The starting design is a 91-residue minibinder against a DUF7684 domain-containing protein from Cytophagales. Every structure and binding effect described here is a prediction, and none has been measured.

Target sequence: MEGIINNRLVKLVEYSTENNWSDQLPNKDWLCILVANDMPRRYIDEVISKIIAKDVGYVCAIGNQAELAHDLVDEEISFRYAEIEKTYLPNHTIVTTWHNDYEDGIWFALLAADSEEFKIKEVVIFAMIDGHETKRVKACLEKKKMKSQI

Starting design: NEKKKELLKLLDEAIERLEEIIEMLENGEKDFEELKRKYLIFSDIQEIIARKHGIAKFSMAQLFMPKFTQEKRLRQFKQMLKQLKKIKERV

Structure prediction before any mutation:
């Protein structure tokens, strides 16, 4: 699903063990809506590592693992900053939020989130959820498309 | 309703704490530990908002890492304030 909302290109990317989904990610000026339900922590850790490597600038976590995902991003950033052999961190800050509600989180990411260090040009909805929940996310996007055009 | 009033009160408290941090930085505050202490109070309010009302919690722990200048901290806190005000306006 793709479109433009609030001058931001919106894409949906699904987690899969069967393909290289990281090739679908932007490498600058982007925000990730990380949607996580009932995923083993190891898979969330993998995603966090790869989005940081792609210079993500903002992470908005939603789903029933929103708080966990948010905390794991913060922990990974802190860990990478403290390492003597320095692992990769982008030159900009990475802002994180979490939201208990899909509609609130999607609204925030598209319409309220902003950065002083770069212009958010792309928003990737990164789905670590089943297809049923993906339909819920798409329904929230359709509501925002209607409101932003008004 | 009572939930909306409670949320607005908490958001006002969070905004006020963030404005105090911004004022300290604008006034050239050099006591780094006092700035961290004020930030932790702000962070605690955000935690209450998030748990009770399901609304965004910002995390900016990296702002207190040594590579950040006070000017960069000030800009980031001001941007956070703008976003909190947008959240409040939506309520």
């Amino acid at each position: 699903m793709e479109g433009i909302i609030n001058n931001r290109l919106v894409k949906l990317v699904e987690y899969s063990t069967e393909n290289n989904w990281s090739d679908q990610l932007p490498n600058k000026d982007w925000l990730c809506i990380l949607v996580a339900n009932d995923m083993p922590r190891r898979y969330i850790d993998e995603v966090i590592s790869k989005i940081i490597a792609k210079d993500v600038g903002y992470v908005c976590a939603i789903g029933n693992q929103a708080e966990l995902a948010h905390d794991l991003v913060d922990e990974e950033i802190s860990f990478r900053y403290a390492e003597i052999e320095k692992t990769y961190l982008p030159n900009h800050t990475i802002v994180t939020t979490w939201h208990n509600d899909y509609e609130d989180g999607i609204w925030f990411a598209l319409l309220a989130a902003d950065s002083e260090e770069f212009k958010i040009k792309e928003v990737v909805i990164f789905a670590m959820i089943d297809g049923h929940e993906t339909k819920r996310v798409k329904a929230c996007l359709e509501k925002k498309k209607m409101k932003s055009q008004i | 309703n009572e939930k909306k009033k409670e949320l607005l009160k908490l958001l006002d408290e969070a905004i006020e704490r963030l404005e105090e941090i911004i004022e300290m930085l604008e006034n050239g505050e050099k006591d780094f530990e006092e700035l961290k202490r004020k930030y932790l109070i702000f962070s605690d309010i955000q935690e209450i908002i998030a748990r009770k009302h399901g609304i965004a919690k910002f995390s900016m722990a990296q702002l207190f890492m040594p590579k950040f200048t006070q000017e960069k901290r000030l800009r980031q806190f001001k941007q956070m304030l703008k976003q909190l005000k947008k959240i409040k306006e939506r309520v």

The binder's short strand pairs with a target strand through a backbone hydrogen bond from its S59 to target T96. Binder helix 2 lies against target W98, and the loop after the strand covers target I77, Y81 and T93. Helix 3 runs across target W107 and F108 and the loop ending at target E117.

## Variant 1: A50G

The predicted verdict on A50G is unchanged binding. In helix 2, the alanine rests on target W98, whereas glycine only grazes W98 and N100. That small contact seems dispensable, but removing it gains nothing, so alanine stays.

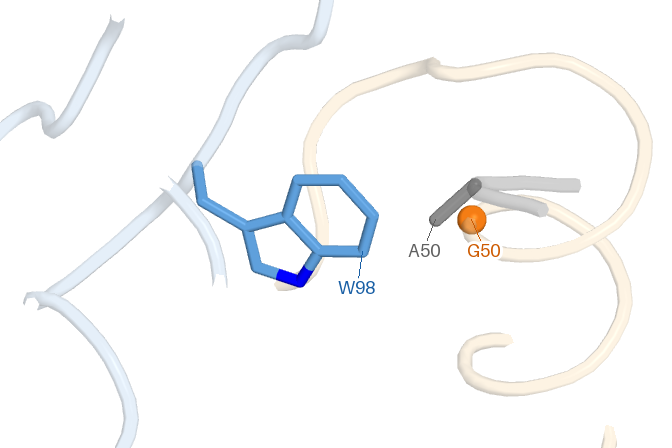
A50G beside target W98, with the old side chain in gray, the new in orange and target residues in blue. Here and below, any dashes link polar atoms that lie close in one sampled model; the discussion ignores those that don't recur across predictions.

## Variant 2: M65E

The M65E variant shows about the same predicted binding. This loop methionine touches target S78 and Y81, while glutamate keeps only Y81. The position appears to tolerate a charge without profiting from it, and the swap is dropped.

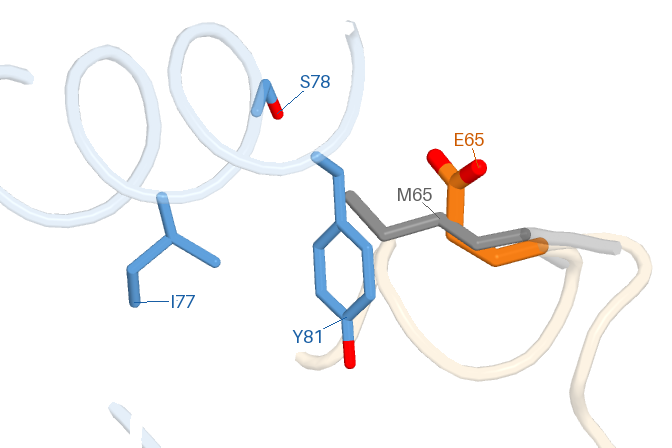
M65E with target I77, S78 and Y81.

## Variant 3: F68H

The modeled complex suggests that F68H does not change binding relative to the starting design. The loop phenylalanine leans on target T93, while the smaller, more polar histidine just brushes T93 and Y81. The ring's contact probably contributes little, and F68 remains.

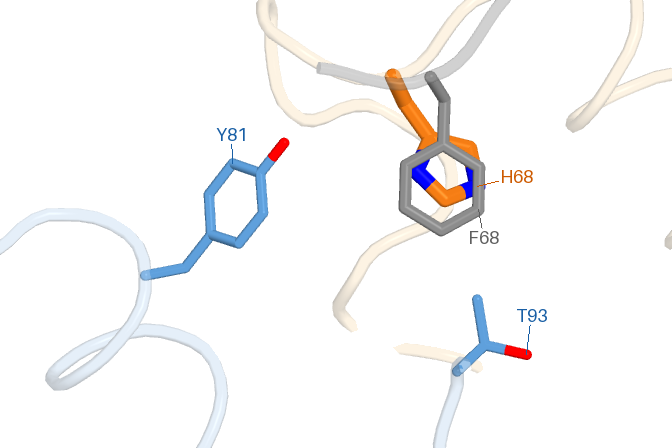
F68H near target Y81 and T93.

## Variant 4: E47I/Q62R/R75M

Here E47I/Q62R/R75M keeps predicted binding steady. E47I removes a helix 2 negative charge from beside target E67. In the loop, R62 adds contact with target Y81 and hydrogen-bonds to the backbone of target H92 instead of I94. In helix 3, M75 lies against target E116 and E117, while binder K72 loses its salt bridge to E117. Gains and losses may cancel, and none of the swaps is kept.

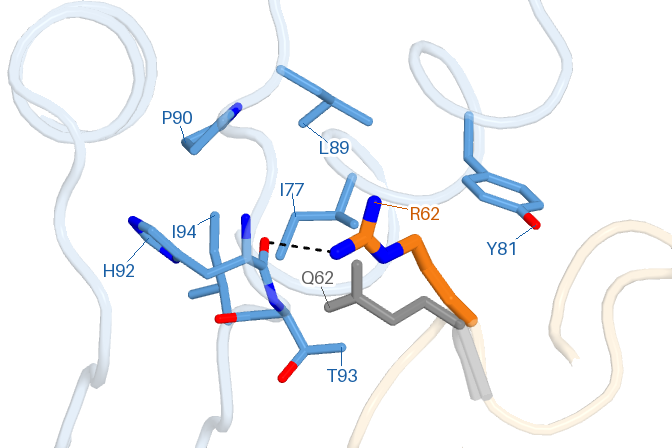
Q62R among target I77, Y81, H92, T93 and I94.

## Variant 5: A56L/L63F/K86R

The computed verdict on A56L/L63F/K86R is reduced binding. F63 in the loop settles against target T93, and R86 in helix 3 gains a salt bridge to target D114. However, A56, just before the strand, sits snugly on target T97, and leucine makes only glancing contacts there. Binder M60 also loses target V95. A poorly fitting leucine is a plausible cause, though it is not tested alone, and the set is discarded.

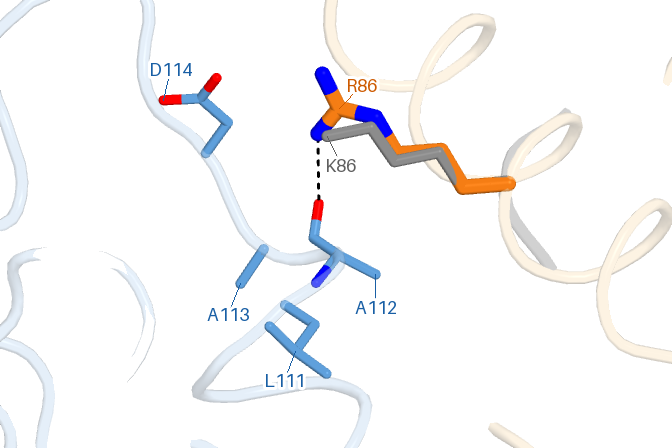
K86R beside target L111, A112, A113 and D114.

## Variant 6: R75K

The R75K variant shows unchanged binding in the prediction. Lysine preserves the positive charge in helix 3 but hardly reaches target E116, which arginine lies against. Close contact there seems unimportant, and arginine stays.

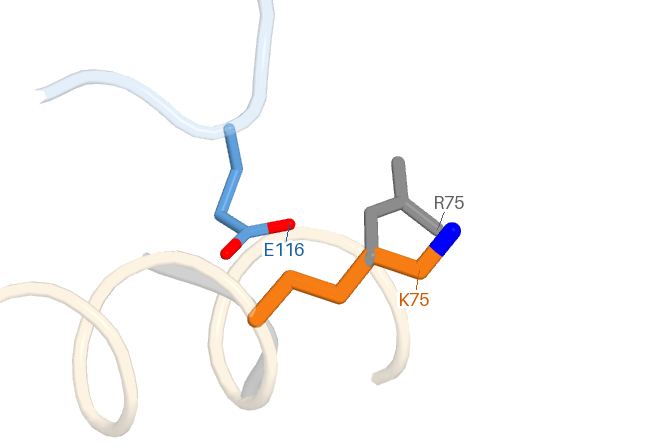
R75K next to target E116.

## Variant 7: A50F

Modeling suggests that A50F leaves binding where it is. Phenylalanine keeps the contact with target W98 and extends to H99 and N100. With glycine also neutral, this site appears indifferent to side-chain size, and the starting design remains the best design so far.

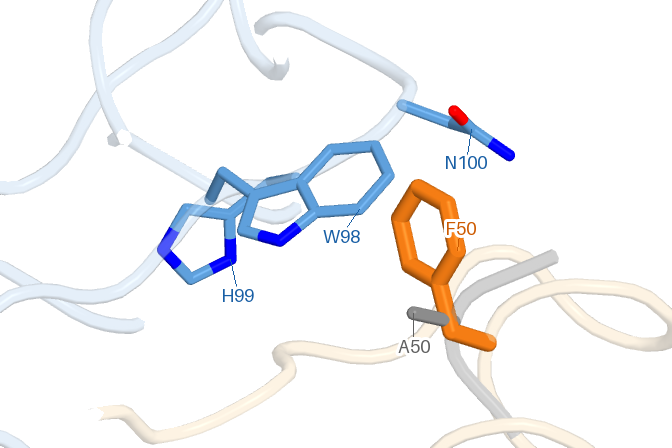
A50F with target W98, H99 and N100.

## Variant 8: L63M/P66L/K72Q

Here L63M/P66L/K72Q holds computed binding steady. In the loop, M63 fits more closely against target T93. L66, which unlike proline has a backbone NH, makes a backbone hydrogen bond with target Y81. In helix 3, Q72 gives up the salt bridge to target E117, and I87 slips off target W107. These changes may offset one another, and none is carried forward.

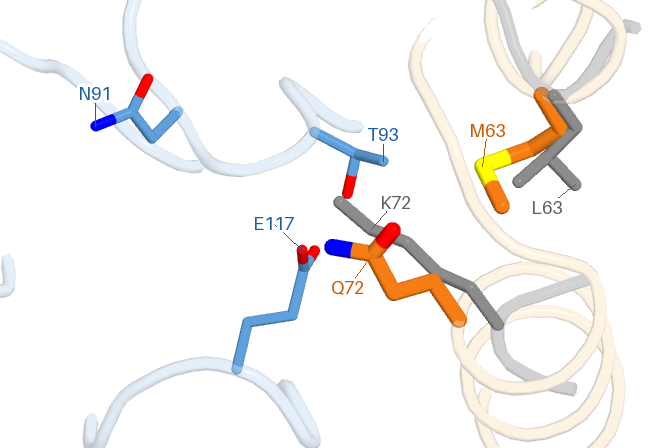
K72Q and L63M with target N91, T93 and E117.

## Variant 9: S59D/Q62I/M65V

For S59D/Q62I/M65V, the verdict is weaker predicted binding. On the strand, S59 hydrogen-bonds to target D74. Aspartate keeps the backbone pairing but sets one carboxylate beside another. In the loop, I62 gains target Y81 while losing T93 and the bond to I94, and V65 loses target S78. Charge repulsion is a likely explanation, although the effects cannot be separated. The set is dropped.

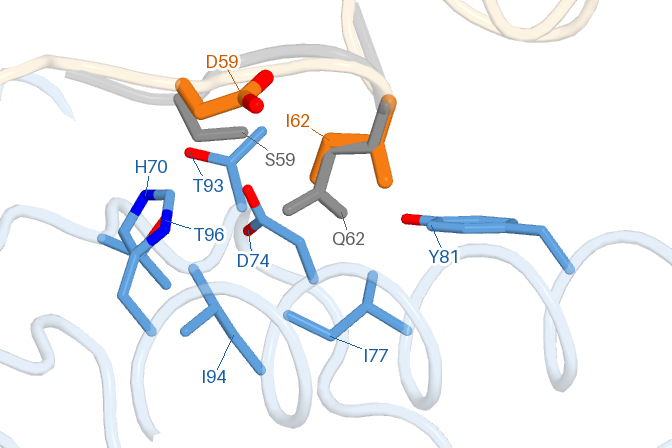
S59D and Q62I among target H70, D74, I77, Y81 and T96.

## Variant 10: Q62L

The Q62L variant shows better predicted binding. Glutamine touches target I77 and T93 and hydrogen-bonds to the backbone of I94. Leucine instead lies against I77 and Y81 on the target helix, and binder A61 also meets I77. Covering this nonpolar patch appears to be worth more than the lost bond. Arginine and isoleucine reach the same residues without a gain, so either leucine's shape matters or their companion swaps mask a benefit. Q62L becomes the best design so far.

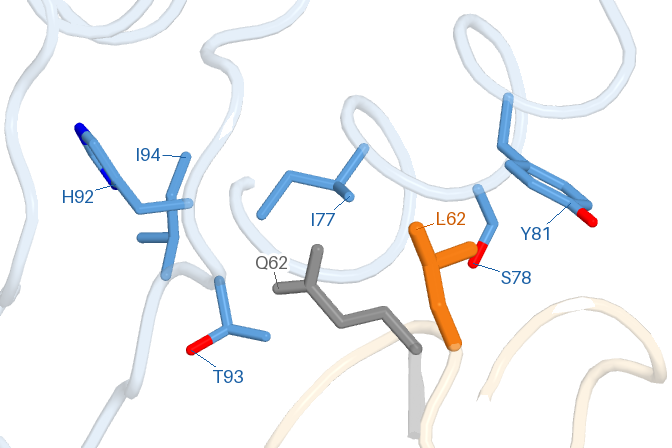
Q62L with target I77, Y81, T93 and I94.

## Variant 11: A56H

The modeled complex suggests that A56H loosens binding relative to the best design so far. Histidine leaves alanine's seat on target T97 and rests against H99. As with leucine, a bulky side chain may not fit this close to the paired strands. Alanine is retained.

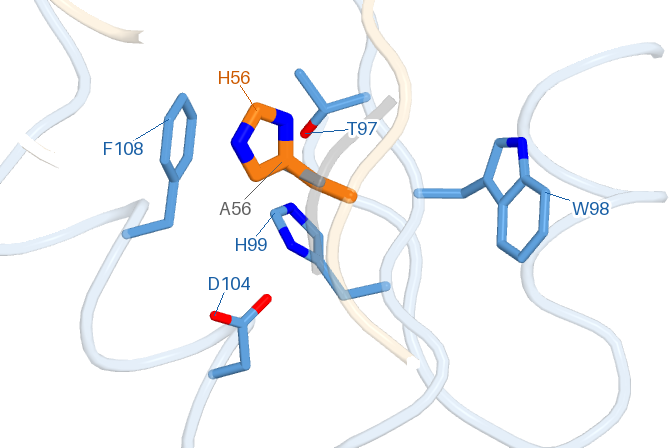
A56H near target T97, W98, H99 and F108.

## Variant 12: F58I/M60N/A61P

Here F58I/M60N/A61P raises predicted binding. I58 keeps phenylalanine's contacts with target T97 and F108, and its beta-branched shape suits a strand. N60 exchanges packing against target T93 and V95 for a hydrogen bond to T93. P61 touches target D74 and I77, as alanine does, and may stiffen the loop. Elsewhere, binder P66 gains contact with target Y81, and S59 loses a backbone hydrogen bond to target T96, though the strands stay paired. No single swap can be credited, and all three are carried forward.

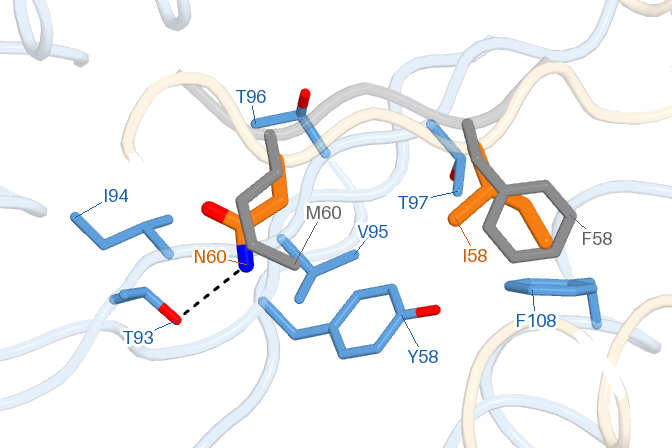
F58I and M60N with target T93, V95, T97 and F108.

## Variant 13: P66Y

The verdict on P66Y is no change in expected binding. The loop proline sits against target Y81, whereas tyrosine only skims it. Placing one aromatic ring near another does not guarantee stacking, and proline stays.

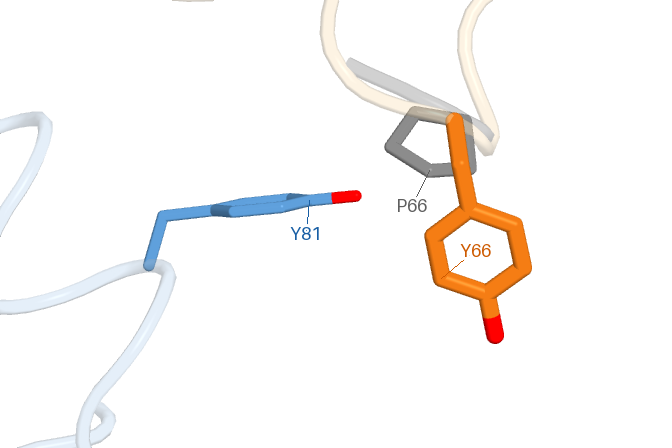
P66Y beside target Y81.

## Variant 14: A50S/S59T/K67E

The A50S/S59T/K67E variant shows stronger computed binding. T59 preserves the strand pairing and the hydrogen bond to target D74, adds hydrogen bonds to target H70 and T96, and nestles against H70. Threonine offers serine's hydroxyl on a branched side chain that favors strands. The binder's new E67 hydrogen-bonds to target Y81, although P66 loses touch with that ring. S50 stays on target W98 but loses a backbone bond to N100. The new polar contacts plausibly explain the gain, but no swap is isolated. All three enter the best design so far.

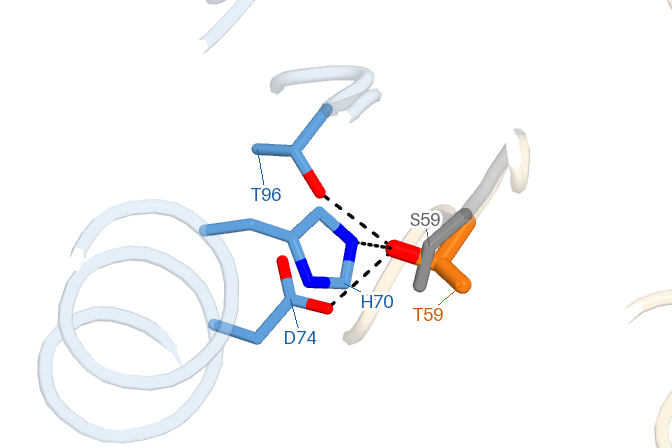
S59T with target H70, D74 and T96.

## Variant 15: S50A/I55G/I87V

The model suggests that S50A/I55G/I87V makes no real difference to binding. A50 recovers the backbone bond to target N100. Loop position 55 has only faint target contacts either way, and V87 in helix 3 still reaches target W107 and F108. The return to alanine hints that S50 is not what drives the previous gain. These swaps are not adopted.

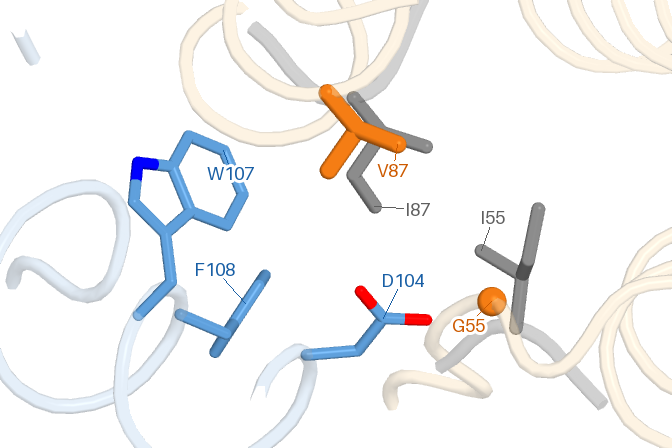
I87V and I55G near target D104, W107 and F108.

## Variant 16: A56V

Here A56V keeps modeled binding level. In the best design so far, A56 now touches target F108. Valine contacts T97 and H99 instead, and binder K57 picks up target W98. Unlike leucine and histidine, valine may be compact enough to sit on T97, but it brings no advantage and is not kept.

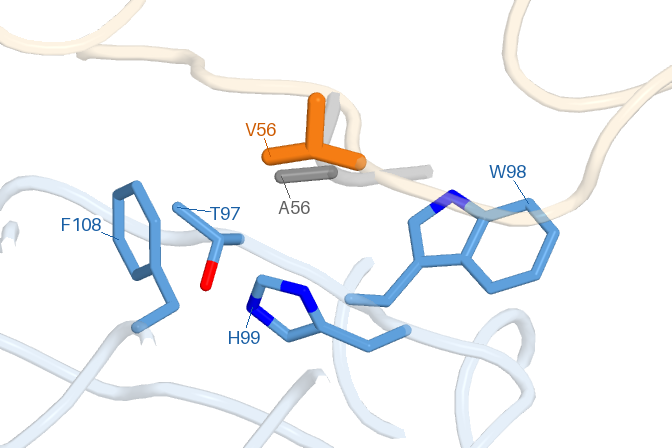
A56V among target T97, W98, H99 and F108.

## The final design

The overall best is variant 14, which carries A50S/F58I/S59T/M60N/A61P/Q62L/K67E. It is predicted to bind far better than the starting design, and its interface is modeled with confidence.

Final sequence: NEKKKELLKLLDEAIERLEEIIEMLENGEKDFEELKRKYLIFSDIQEIISRKHGIAKITNPLLFMPEFTQEKRLRQFKQMLKQLKKIKERV

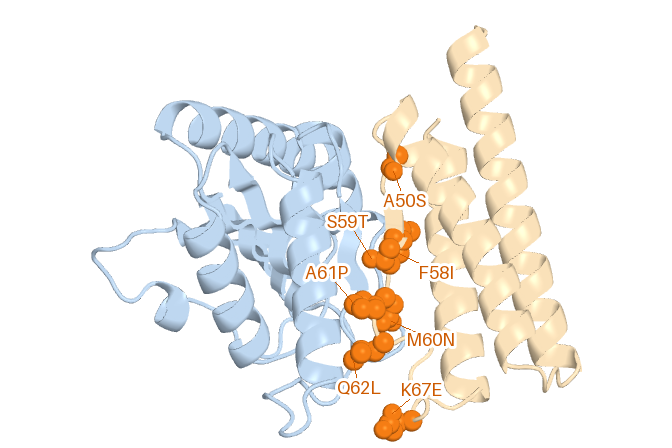
The final complex, with the target in pale blue, the binder in pale orange and side chains that differ from the start as orange spheres.

## What this target wants

The predictions favor a binder that pairs a strand with target T96 and covers the neighboring helix. The clearest preference is for leucine at binder position 62, against target I77 and Y81. Other preferences come from grouped swaps: a branched nonpolar residue at 58 over target T97 and F108, threonine at 59 by target H70 and D74, asparagine at 60 for target T93, proline at 61, and glutamate at 67 for target Y81.

The final model also retains salt bridges from binder R51 to target E67 and from R90 to target D104, along with a hydrogen bond from Q83 to target Y58, though no variant tests these. At binder position 87, isoleucine or valine covers target W107 and F108.

The predictions argue against large side chains at binder position 56 and, less firmly, against a negative charge at 59 beside target D74. The swaps tried at 50, 65, 66, 68 and 75 offer no evident gain.